The binder covered a patch of a DUF5615 domain-containing protein from Verrucomicrobiota where a helix ran beside an exposed strand. The strand offered backbone hydrogen bonds, while hydrophobic side chains lay between the two elements, fringed by charged ones.

Target sequence: MIFLIDMNLPPAWREMLTFDDCSALHWSEVGRGNDSDLSIIEYARNHDCVIVTQDLDFGDILQYTGATKPSVIQIRLENNDPQQCRDAVTSLLRFVNNELAAGALVTISPRKHRVRVLPFPSSTKTNES

The starting minibinder, 83 residues long: QRARRRRRREYDFVFLPFSEFDRLSDDELRRSAREHFREAAASGYLSPRTIIRRLKRAAASTTNARIRKFFEFAIRYFERALQ

Predicted starting complex, target first:
Amino acid sequence: MIFLIDMNLPPAWREMLTFDDCSALHWSEVGRGNDSDLSIIEYARNHDCVIVTQDLDFGDILQYTGATKPSVIQIRLENNDPQQCRDAVTSLLRFVNNELAAGALVTISPRKHRVRVLPFPSSTKTNES
Amino acid sequence: QRARRRRRREYDFVFLPFSEFDRLSDDELRRSAREHFREAAASGYLSPRTIIRRLKRAAASTTNARIRKFFEFAIRYFERALQ
């Protein structure tokens, strides 16, 4: 599994997310700091990466596109210091590994974590299937 | 349509605030572990058997002894619930 870390998280997350057989890239190694969320999504889809971000807009993009990939991890932690959260975050990611591999939005919050399987339901239709 | 979830395509689970693993006693950790995966089981997306399998894999993979113990307490809880 390859993690792609958004610009809104520090590069130190790259080392934290290098665990088990996983690897990580920070967006600063791939693109430009002002690239759009859509550019980041297209790269992640093409290279089979899991996006790691503090941005909430990726969920809306996945909803609008009906995409099954990439998986996105939304970090909503109050303390995001890798030295302090590494063991808990990596254990959580191991728990949800199957959903991340198949396509999901995983939101990591201080108290509760949510897994939403992709593609998201269409908001326009319940009658077409 | 929206009153009931038709496809069970999501679940929640509670994880201890990350600093709590080091602070809690074994008894507090055990009680917390029982609560933290109940919501995932109640969602109907993950079966108790699937939760146990994932907890066992996570317990075997972590190097943090407190997190491993938390998962082991949860495993025992769900194994008893399946009898």
């Amino acid at each position: 599994m390859i993690f792609l870390i958004d610009m809104n998280l520090p590069p130190a997350w790259r080392e934290m997310l290098t665990f088990d057989d996983c690897s990580a890239l920070h967006w600063s190694e791939v693109g430009r700091g002002n690239d759009s969320d859509l550019s980041i999504i297209e790269y992640a889809r093409n290279h089979d990466c899991v996006i790691v971000t503090q941005d909430l807009d990726f969920g809306d993009i996945l909803q609008y596109t009906g995409a099954t990939k990439p998986s996105v991890i939304q970090i909503r932690l109050e303390n995001n210091d890798p030295q302090q959260c590494r063991d808990a975050v990596t254990s959580l990611l191991r728990f949800v590994n199957n959903e991340l591999a198949a396509g999901a939005l995983v939101t990591i919050s201080p108290r509760k974590h949510r897994v939403r399987v992709l593609p998201f339901p269409s908001s326009t239709k319940t009658n077409e299937s | 349509q929206r009153a009931r979830r038709r496809r069970r395509r999501e679940y929640d689970f509670v994880f201890l605030p990350f600093s709590e693993f080091d602070r809690l006693s074994d008894d507090e950790l055990r009680r917390s572990a029982r609560e933290h995966f109940r919501e995932a089981a109640a969602s109907g997306y993950l079966s108790p058997r699937t939760i146990i399998r994932r907890l066992k894999r996570a317990a075997a993979s972590t190097t943090n002894a407190r997190i491993r113990k938390f998962f082991e307490f949860a495993i025992r809880y769900f194994e008893r619930a399946l009898q």

Binder residues 9 to 13 paired with the target strand from His113 to Val117, and several binder side chains gathered around Phe95 on the target helix. However plausible, all structures and binding effects here are computed predictions, not measurements.

Each step mutated the best binder so far, the incumbent, and its mutations were carried forward only if the variant took over.

## Step 1: Arg54Asn/Thr62Val

Relative to the starting design, Arg54Asn/Thr62Val strengthened the predicted association with the target, and both mutations were kept. In the binder's third helix, Asn54 gave up a salt bridge to target Glu99 but still lay against Phe95 and hydrogen-bonded to its backbone. Loop residue 62 only grazed the target before and after. The bridge seemed dispensable, though neither mutation could be credited alone.

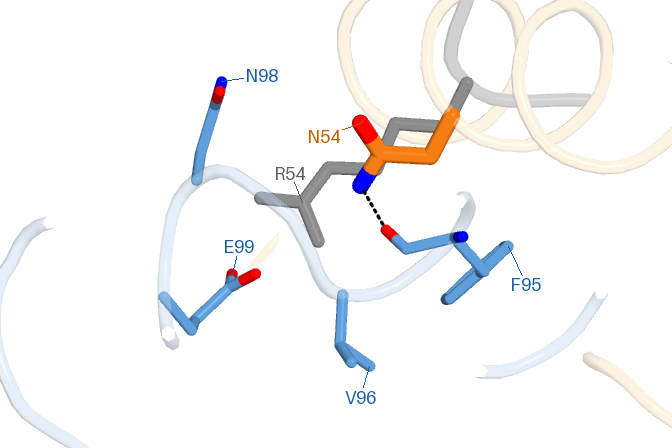
Arg54Asn beside target Phe95 and Glu99, with the old side chain in gray, the new in orange and target residues in blue. Each close-up shows one of several predicted models, with close polar atoms joined by dashes; the discussion ignores those that don't recur across predictions.

## Step 2: Val14Gly/Phe15Glu/Ala58Ile

The Val14Gly/Phe15Glu/Ala58Ile variant was predicted to be a far weaker binder than the incumbent. Just past the binder's strand, Phe15 had covered target Ser91, Leu92 and His113, whereas glutamate contacted Arg111 instead. Ile58 lost alanine's backbone hydrogen bond to target Ser91. Uncovering hydrophobic surface probably hurt, and glycine may have loosened the strand.

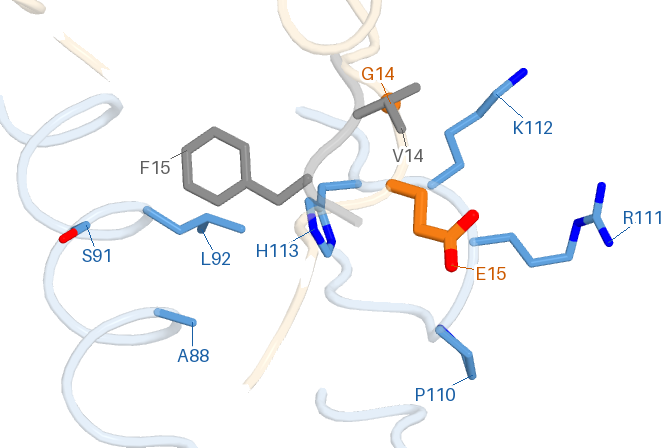
Phe15Glu and Val14Gly near target Ser91, Leu92, Arg111 and His113.

## Step 3: Asp12Phe/Phe13Val

Carrying Asp12Phe/Phe13Val, the binder formed a stronger modelled interaction and became the incumbent. On its strand, Phe12 lost aspartate's salt bridges to target Lys112 and Arg114 but still rested on both, perhaps suiting their long hydrocarbon stems. Val13 kept the backbone pairing with target His113 while relinquishing Leu92, Phe95 and Val96. Nearby, binder Glu10 picked up a salt bridge to Arg114.

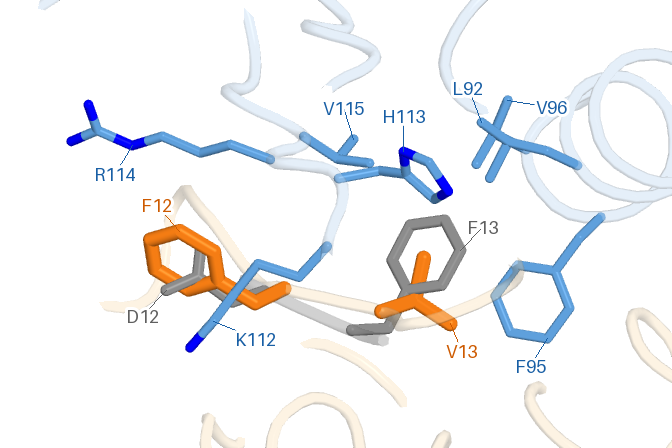
Phe13Val and Asp12Phe with target Leu92, Phe95, Lys112, His113 and Arg114.

## Step 4: Arg7Val/Glu10Phe/Ser61Gln

After Arg7Val/Glu10Phe/Ser61Gln, the predicted affinity was much lower. Phe10 still touched target Arg116 but could not replace the salt bridge to Arg114, and packing loosened elsewhere along the binder's strand. Those losses probably outweighed Gln61's new contact with target Arg94. Binder Arg7 had been peripheral.

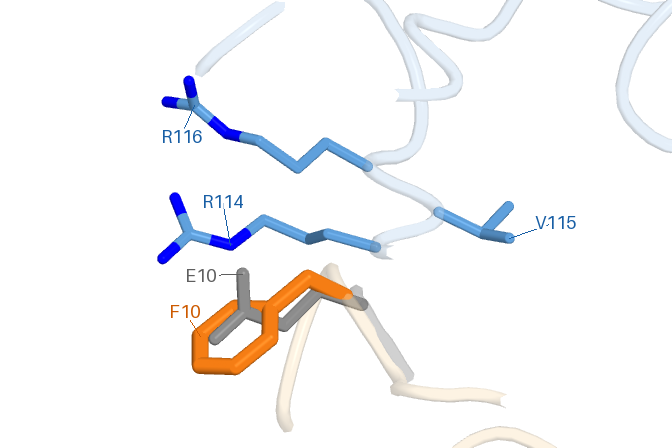
Glu10Phe beside target Arg114, Val115 and Arg116.

## Step 5: Tyr11Phe/Ala58Ser/Phe71Val

Compared with the incumbent, Tyr11Phe/Ala58Ser/Phe71Val greatly weakened the computed association. Without its hydroxyl, strand residue 11 lost a hydrogen bond to target Glu99. In the binder's helices, Ser58 only brushed target Ser91 and Phe95, where alanine had sat snugly, and Val71 no longer reached Ser91. Any of the three could have contributed.

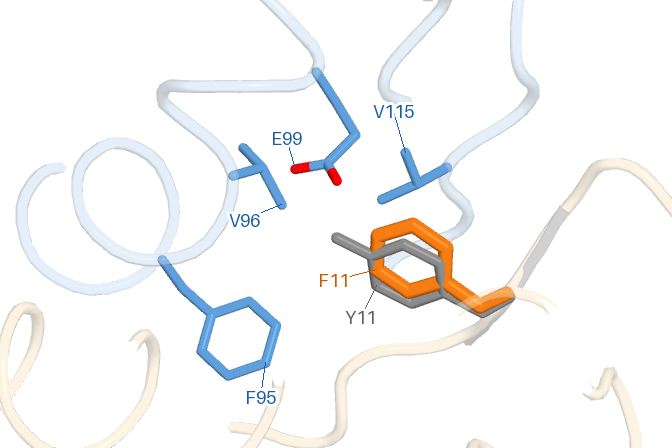
Tyr11Phe among target Phe95, Val96, Glu99 and Val115.

## Step 6: Phe37Tyr/Ala58Tyr

The Phe37Tyr/Ala58Tyr variant was expected to bind far more weakly than the incumbent. Both original helix residues had leaned on target Phe95. The variant could not be placed reliably on the target, so its contacts were unknown, although a tyrosine in alanine's small space could plausibly have crowded the interface.

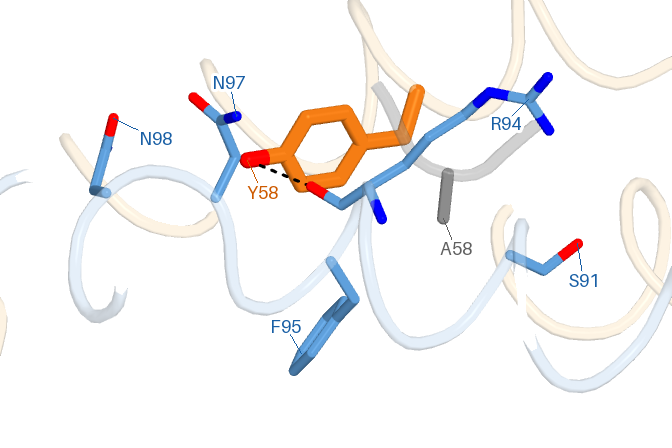
Ala58Tyr with target Ser91, Arg94 and Phe95.

## Step 7: Leu55Ser/Ala60Ser/Ser61Gly/Ile67Leu

With Leu55Ser/Ala60Ser/Ser61Gly/Ile67Leu, the predicted interaction was stronger than the incumbent's, and all four were carried forward. The local contacts did not explain why: Ser55 largely withdrew from target Phe95, residues 60 and 61 were marginal, and Leu67 met target Asp87 as isoleucine had. The benefit may have been indirect, since binder Val13 now reached target Leu92 and Phe95, and Tyr11 reached Val96.

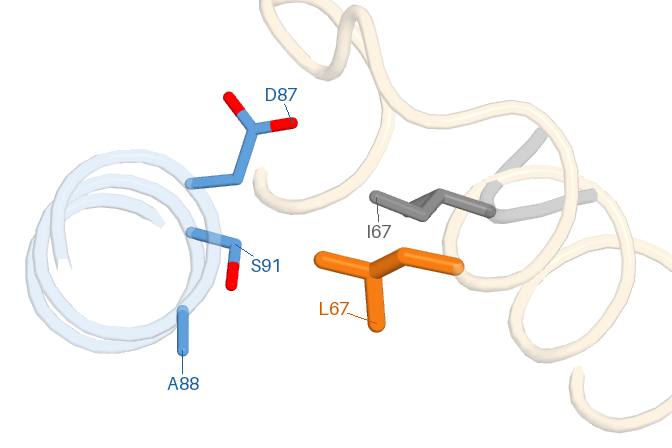
Ile67Leu next to target Asp87, Ala88 and Ser91.

## Step 8: His36Asp/Arg57Gln/Thr63Tyr

After His36Asp/Arg57Gln/Thr63Tyr, the computed affinity was lower. In the binder's second helix, Asp36 lost histidine's contact with target Phe95. Gln57 dropped a hydrogen bond to the backbone of target Arg94, and loop residue Tyr63 held target Asp87 only through its backbone. The replacements apparently lacked the reach or geometry of the originals.

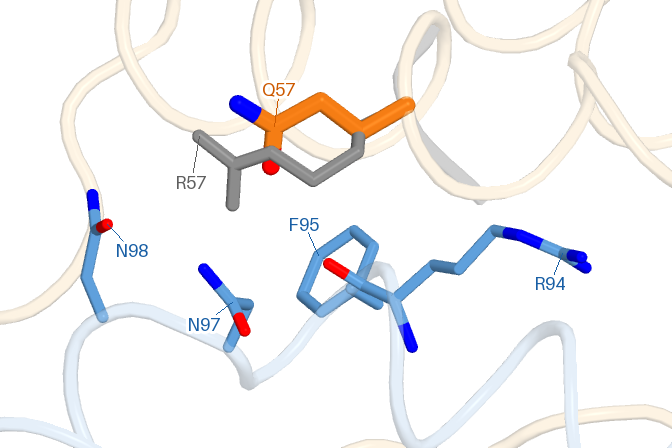
Arg57Gln near target Arg94, Phe95 and Asn97.

## Step 9: Phe15Ile/Asn64His

Relative to the incumbent, Phe15Ile/Asn64His weakened the modelled association. Ile15 touched target His113 but left Ser91, Leu92 and Phe95, which the ring had covered. Loop residue His64 kept its backbone bond to target Asp87 and added packing there, seemingly too little to compensate.

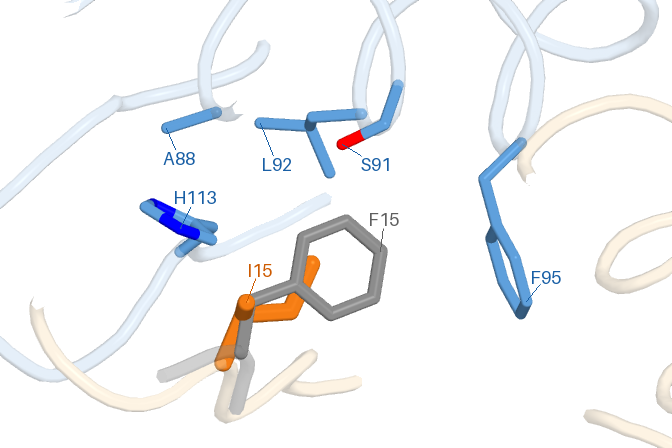
Phe15Ile with target Ser91, Leu92, Phe95 and His113.

## Step 10: Phe12Glu/Ser19Ala

The Phe12Glu/Ser19Ala variant was a weaker predicted binder than the incumbent. Glu12 stayed against target Lys112 and Arg114 and formed a salt bridge with the lysine, while binder residue 19 remained off the interface. Together with step 3, this suggested that an aromatic face served position 12 better than a complementary charge.

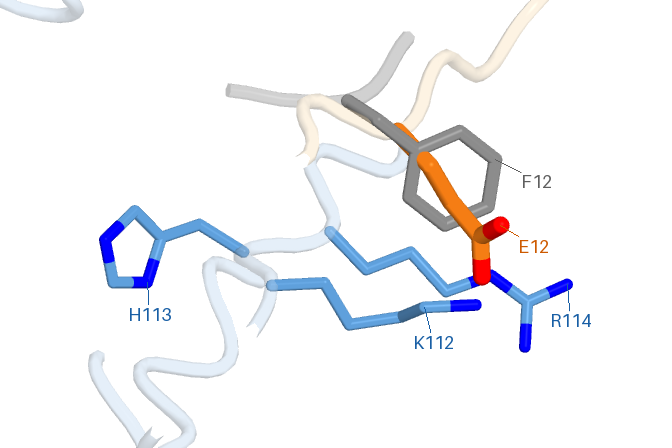
Phe12Glu beside target Lys112, His113 and Arg114.

## Step 11: Phe15Leu/Phe18Leu

Carrying Phe15Leu/Phe18Leu, the binder formed a weaker computed interaction than the incumbent. Leu15 traded the target helix for His113. In the binder's first helix, Phe18 had nestled among target residues including Leu77, Val89 and Ile108, but leucine merely skimmed Gln84. Giving up both aromatic contacts with little in return was the likely cost.

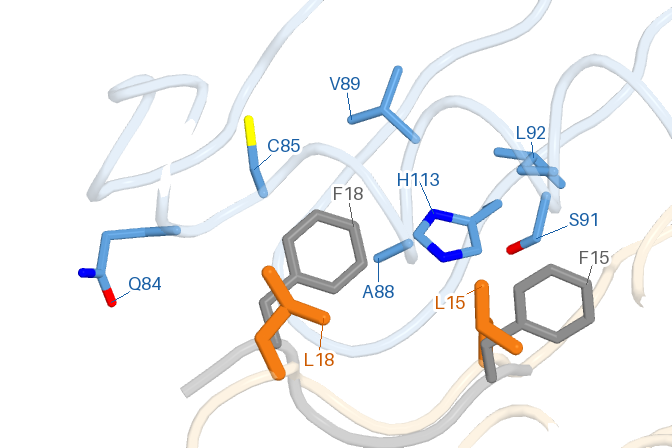
Phe15Leu and Phe18Leu near target Gln84, Val89, Leu92 and His113.

## Step 12: Phe12Glu/Phe15Ile/Ser60Ala

After Phe12Glu/Phe15Ile/Ser60Ala, the expected affinity fell. Glu12 again bridged to target Lys112, and Ile15 left the target helix for His113, adding a backbone hydrogen bond with Arg111. Ala60 lost only a glancing contact. The new polar bonds apparently did not make up for the two missing rings.

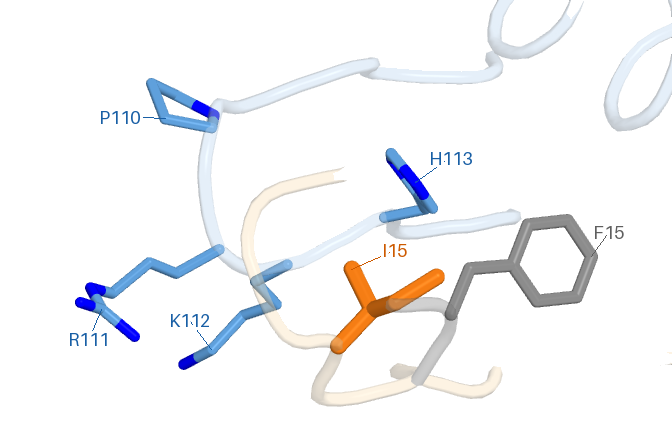
Phe15Ile near target Arg111, Lys112 and His113, with the old binder laid onto the new pose.

## Step 13: Phe15Ile/Phe18Pro/Ala40Val

Against the incumbent, Phe15Ile/Phe18Pro/Ala40Val strengthened the predicted association, and the variant took over. This time Ile15 retained target Leu92 while also touching His113 and pairing with the backbone of Arg111. Binder Val14 and Glu20 closed on that arginine too, the latter with a salt bridge.

Neither Pro18 nor Val40 made lasting contact, so Phe18's extensive packing was gone. Since Ile15 had appeared in two unsuccessful variants, its surroundings probably mattered, with proline perhaps reshaping the preceding loop.

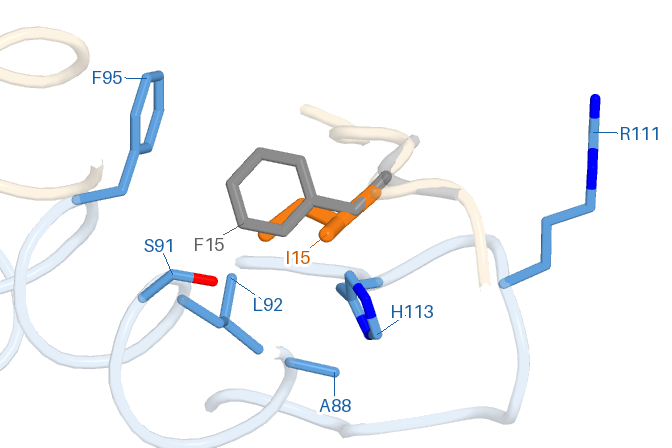
Phe15Ile among target Leu92, Phe95, Arg111 and His113.

## Step 14: Leu16Gln/His36Asp/Phe37Met/Leu46Asn

The Leu16Gln/His36Asp/Phe37Met/Leu46Asn variant was modelled as a weaker binder than the incumbent. Met37 and loop residue Asn46 both let go of target Phe95, which probably left its ring less sheltered. Gln16 and Asp36 engaged target Arg111, but Asp36's salt bridge came with the loss of binder Glu20's.

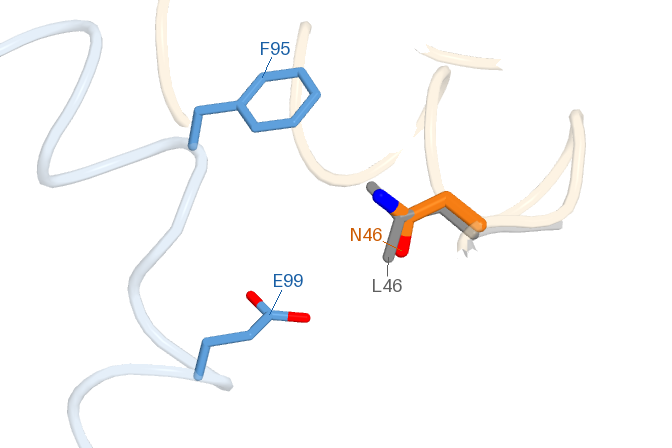
Leu46Asn beside target Phe95 and Glu99.

## Step 15: Tyr11Ile/Glu20Asp

With Tyr11Ile/Glu20Asp, the predicted interaction was weaker than the incumbent's. Ile11 preserved its strand pairing but stopped packing against target Phe95 and Val115. Asp20, one carbon shorter than glutamate, lost target Arg111, as did binder Val14 and Ile15. Both mutated positions may have needed the longer reach.

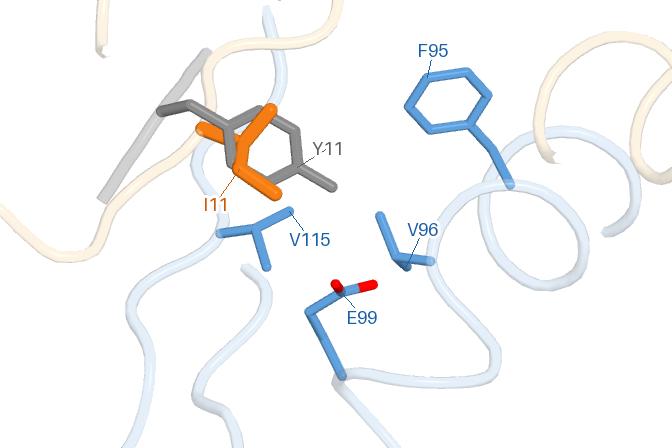
Tyr11Ile with target Phe95, Glu99 and Val115.

## Step 16: Arg5Gly/Val14Gly/Arg23Lys/Asn54Asp

After Arg5Gly/Val14Gly/Arg23Lys/Asn54Asp, the modelled affinity was lower. Asp54 could not donate asparagine's hydrogen bond to the backbone of target Phe95, and it placed a negative charge near Glu99, a likely repulsion. Gly14 gave up packing against target Arg111 and Lys112. Binder residues 5 and 23 stayed clear of the interface.

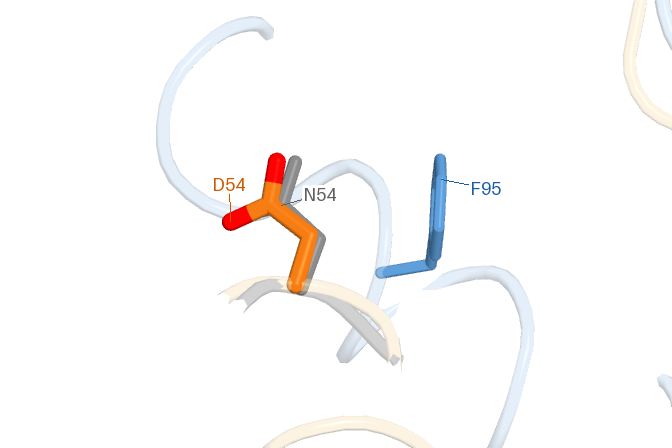
Asn54Asp against target Phe95.

## Step 17: Glu10Tyr/Val14Trp/Pro17Met/Glu20Asp

Relative to the incumbent, Glu10Tyr/Val14Trp/Pro17Met/Glu20Asp weakened the computed association. Tyr10 and Asp20 lost the salt bridges to target Arg114 and Arg111, respectively. Trp14 lost target Lys112, and Met17 touched Ala88 instead of Arg111. The binder seemed to have loosened its hold on the target's basic stretch.

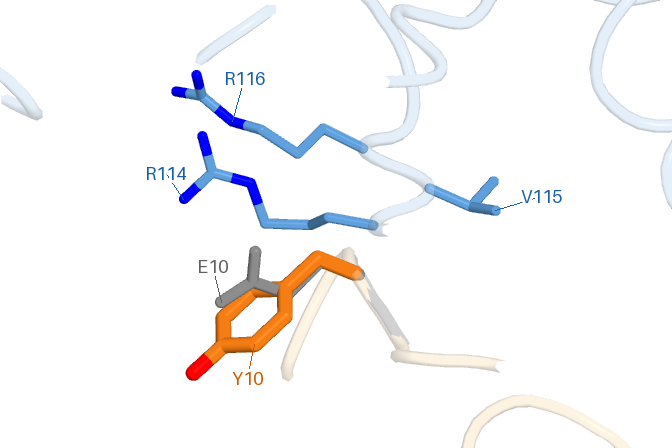
Glu10Tyr alongside target Arg114, Val115 and Arg116.

## Step 18: Val14Tyr/Val62His

The Val14Tyr/Val62His variant was predicted to bind more weakly than the incumbent. Tyr14 kept target Lys112 but not Arg111, against which binder Pro17 and Glu20 also stopped packing. His62 remained marginal, so the bulky tyrosine may have disturbed the cluster around that arginine.

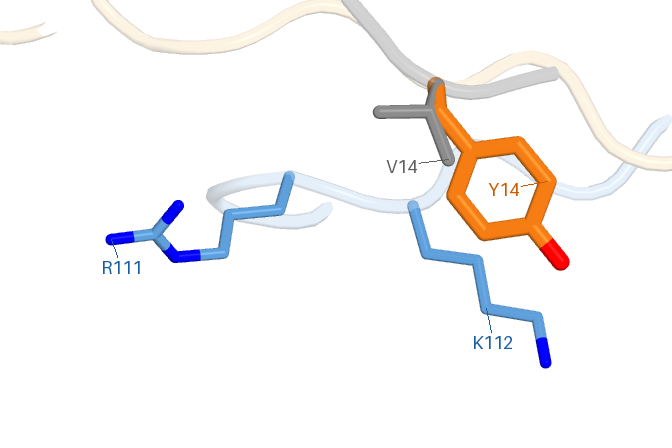
Val14Tyr next to target Arg111 and Lys112.

## Step 19: Leu16Trp/Asn54Met/Thr63Asn

Carrying Leu16Trp/Asn54Met/Thr63Asn, the binder formed a far weaker modelled interaction than the incumbent. Met54 still touched target Phe95 but could not bond to its backbone, and Asn63 lost threonine's side-chain hydrogen bond to target Asp87. Trp16 engaged target Arg111, possibly displacing binder Val14 and Pro17, which both lost their packing there.

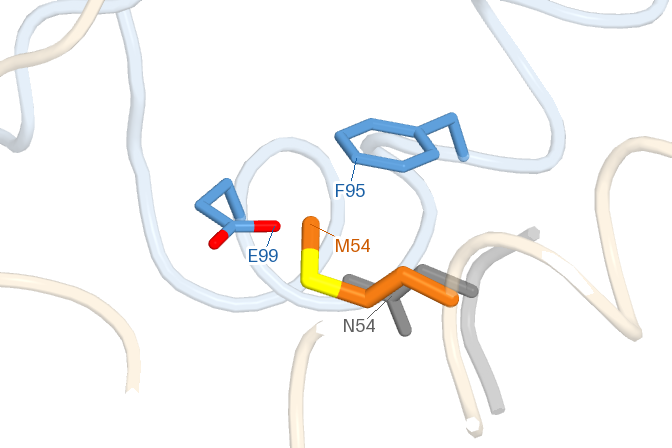
Asn54Met near target Phe95 and Glu99.

## The resulting design

The best design came from step 13 and was predicted to bind far better than the start. It combined Arg54Asn/Thr62Val, Asp12Phe/Phe13Val, Leu55Ser/Ala60Ser/Ser61Gly/Ile67Leu and Phe15Ile/Phe18Pro/Ala40Val.

Its sequence: QRARRRRRREYFVVILPPSEFDRLSDDELRRSAREHFREVAASGYLSPRTIIRNSKRAASGVTNARLRKFFEFAIRYFERALQ

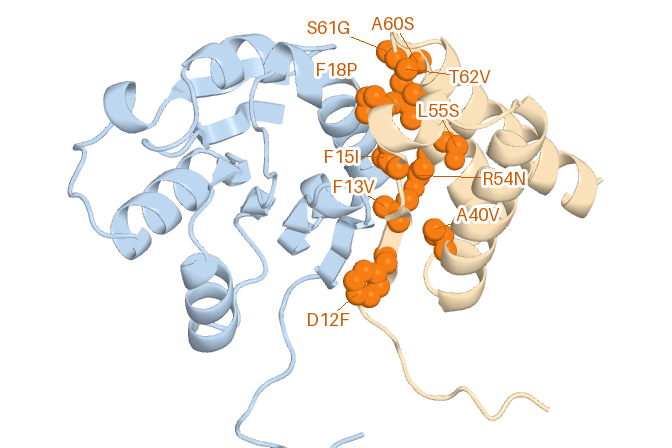
The final complex, with the target in pale blue, the binder in pale orange and side chains that differ from the start as orange spheres.

## What this target wanted

Mutations always came in groups, so preferences at single positions remained inferences. The predictions favored a binder whose backbone paired with the target from Arg111 to Val117. Along that binder segment, they preferred glutamate at 10 for target Arg114, tyrosine at 11 for Phe95 and Val115, phenylalanine over an acid at 12, and compact valines at 13 and 14. Binder positions 15 and 18 worked either as two phenylalanines on hydrophobic surface or, alongside Val40, as isoleucine and proline, with Glu20 reaching target Arg111.

On the target helix, the predictions favored surrounding Phe95 with the binder's hydrophobic Phe37, Leu46 and small Ala58, while Asn54 donated a hydrogen bond to its backbone. Binder Arg57 lay against target Arg94, and Thr63 bonded to target Asp87. The changes to avoid in the binder were glycine or large aromatics at 14, anything bigger than alanine at 58, a shorter acid at 20, and a side chain unable to donate a hydrogen bond at 54.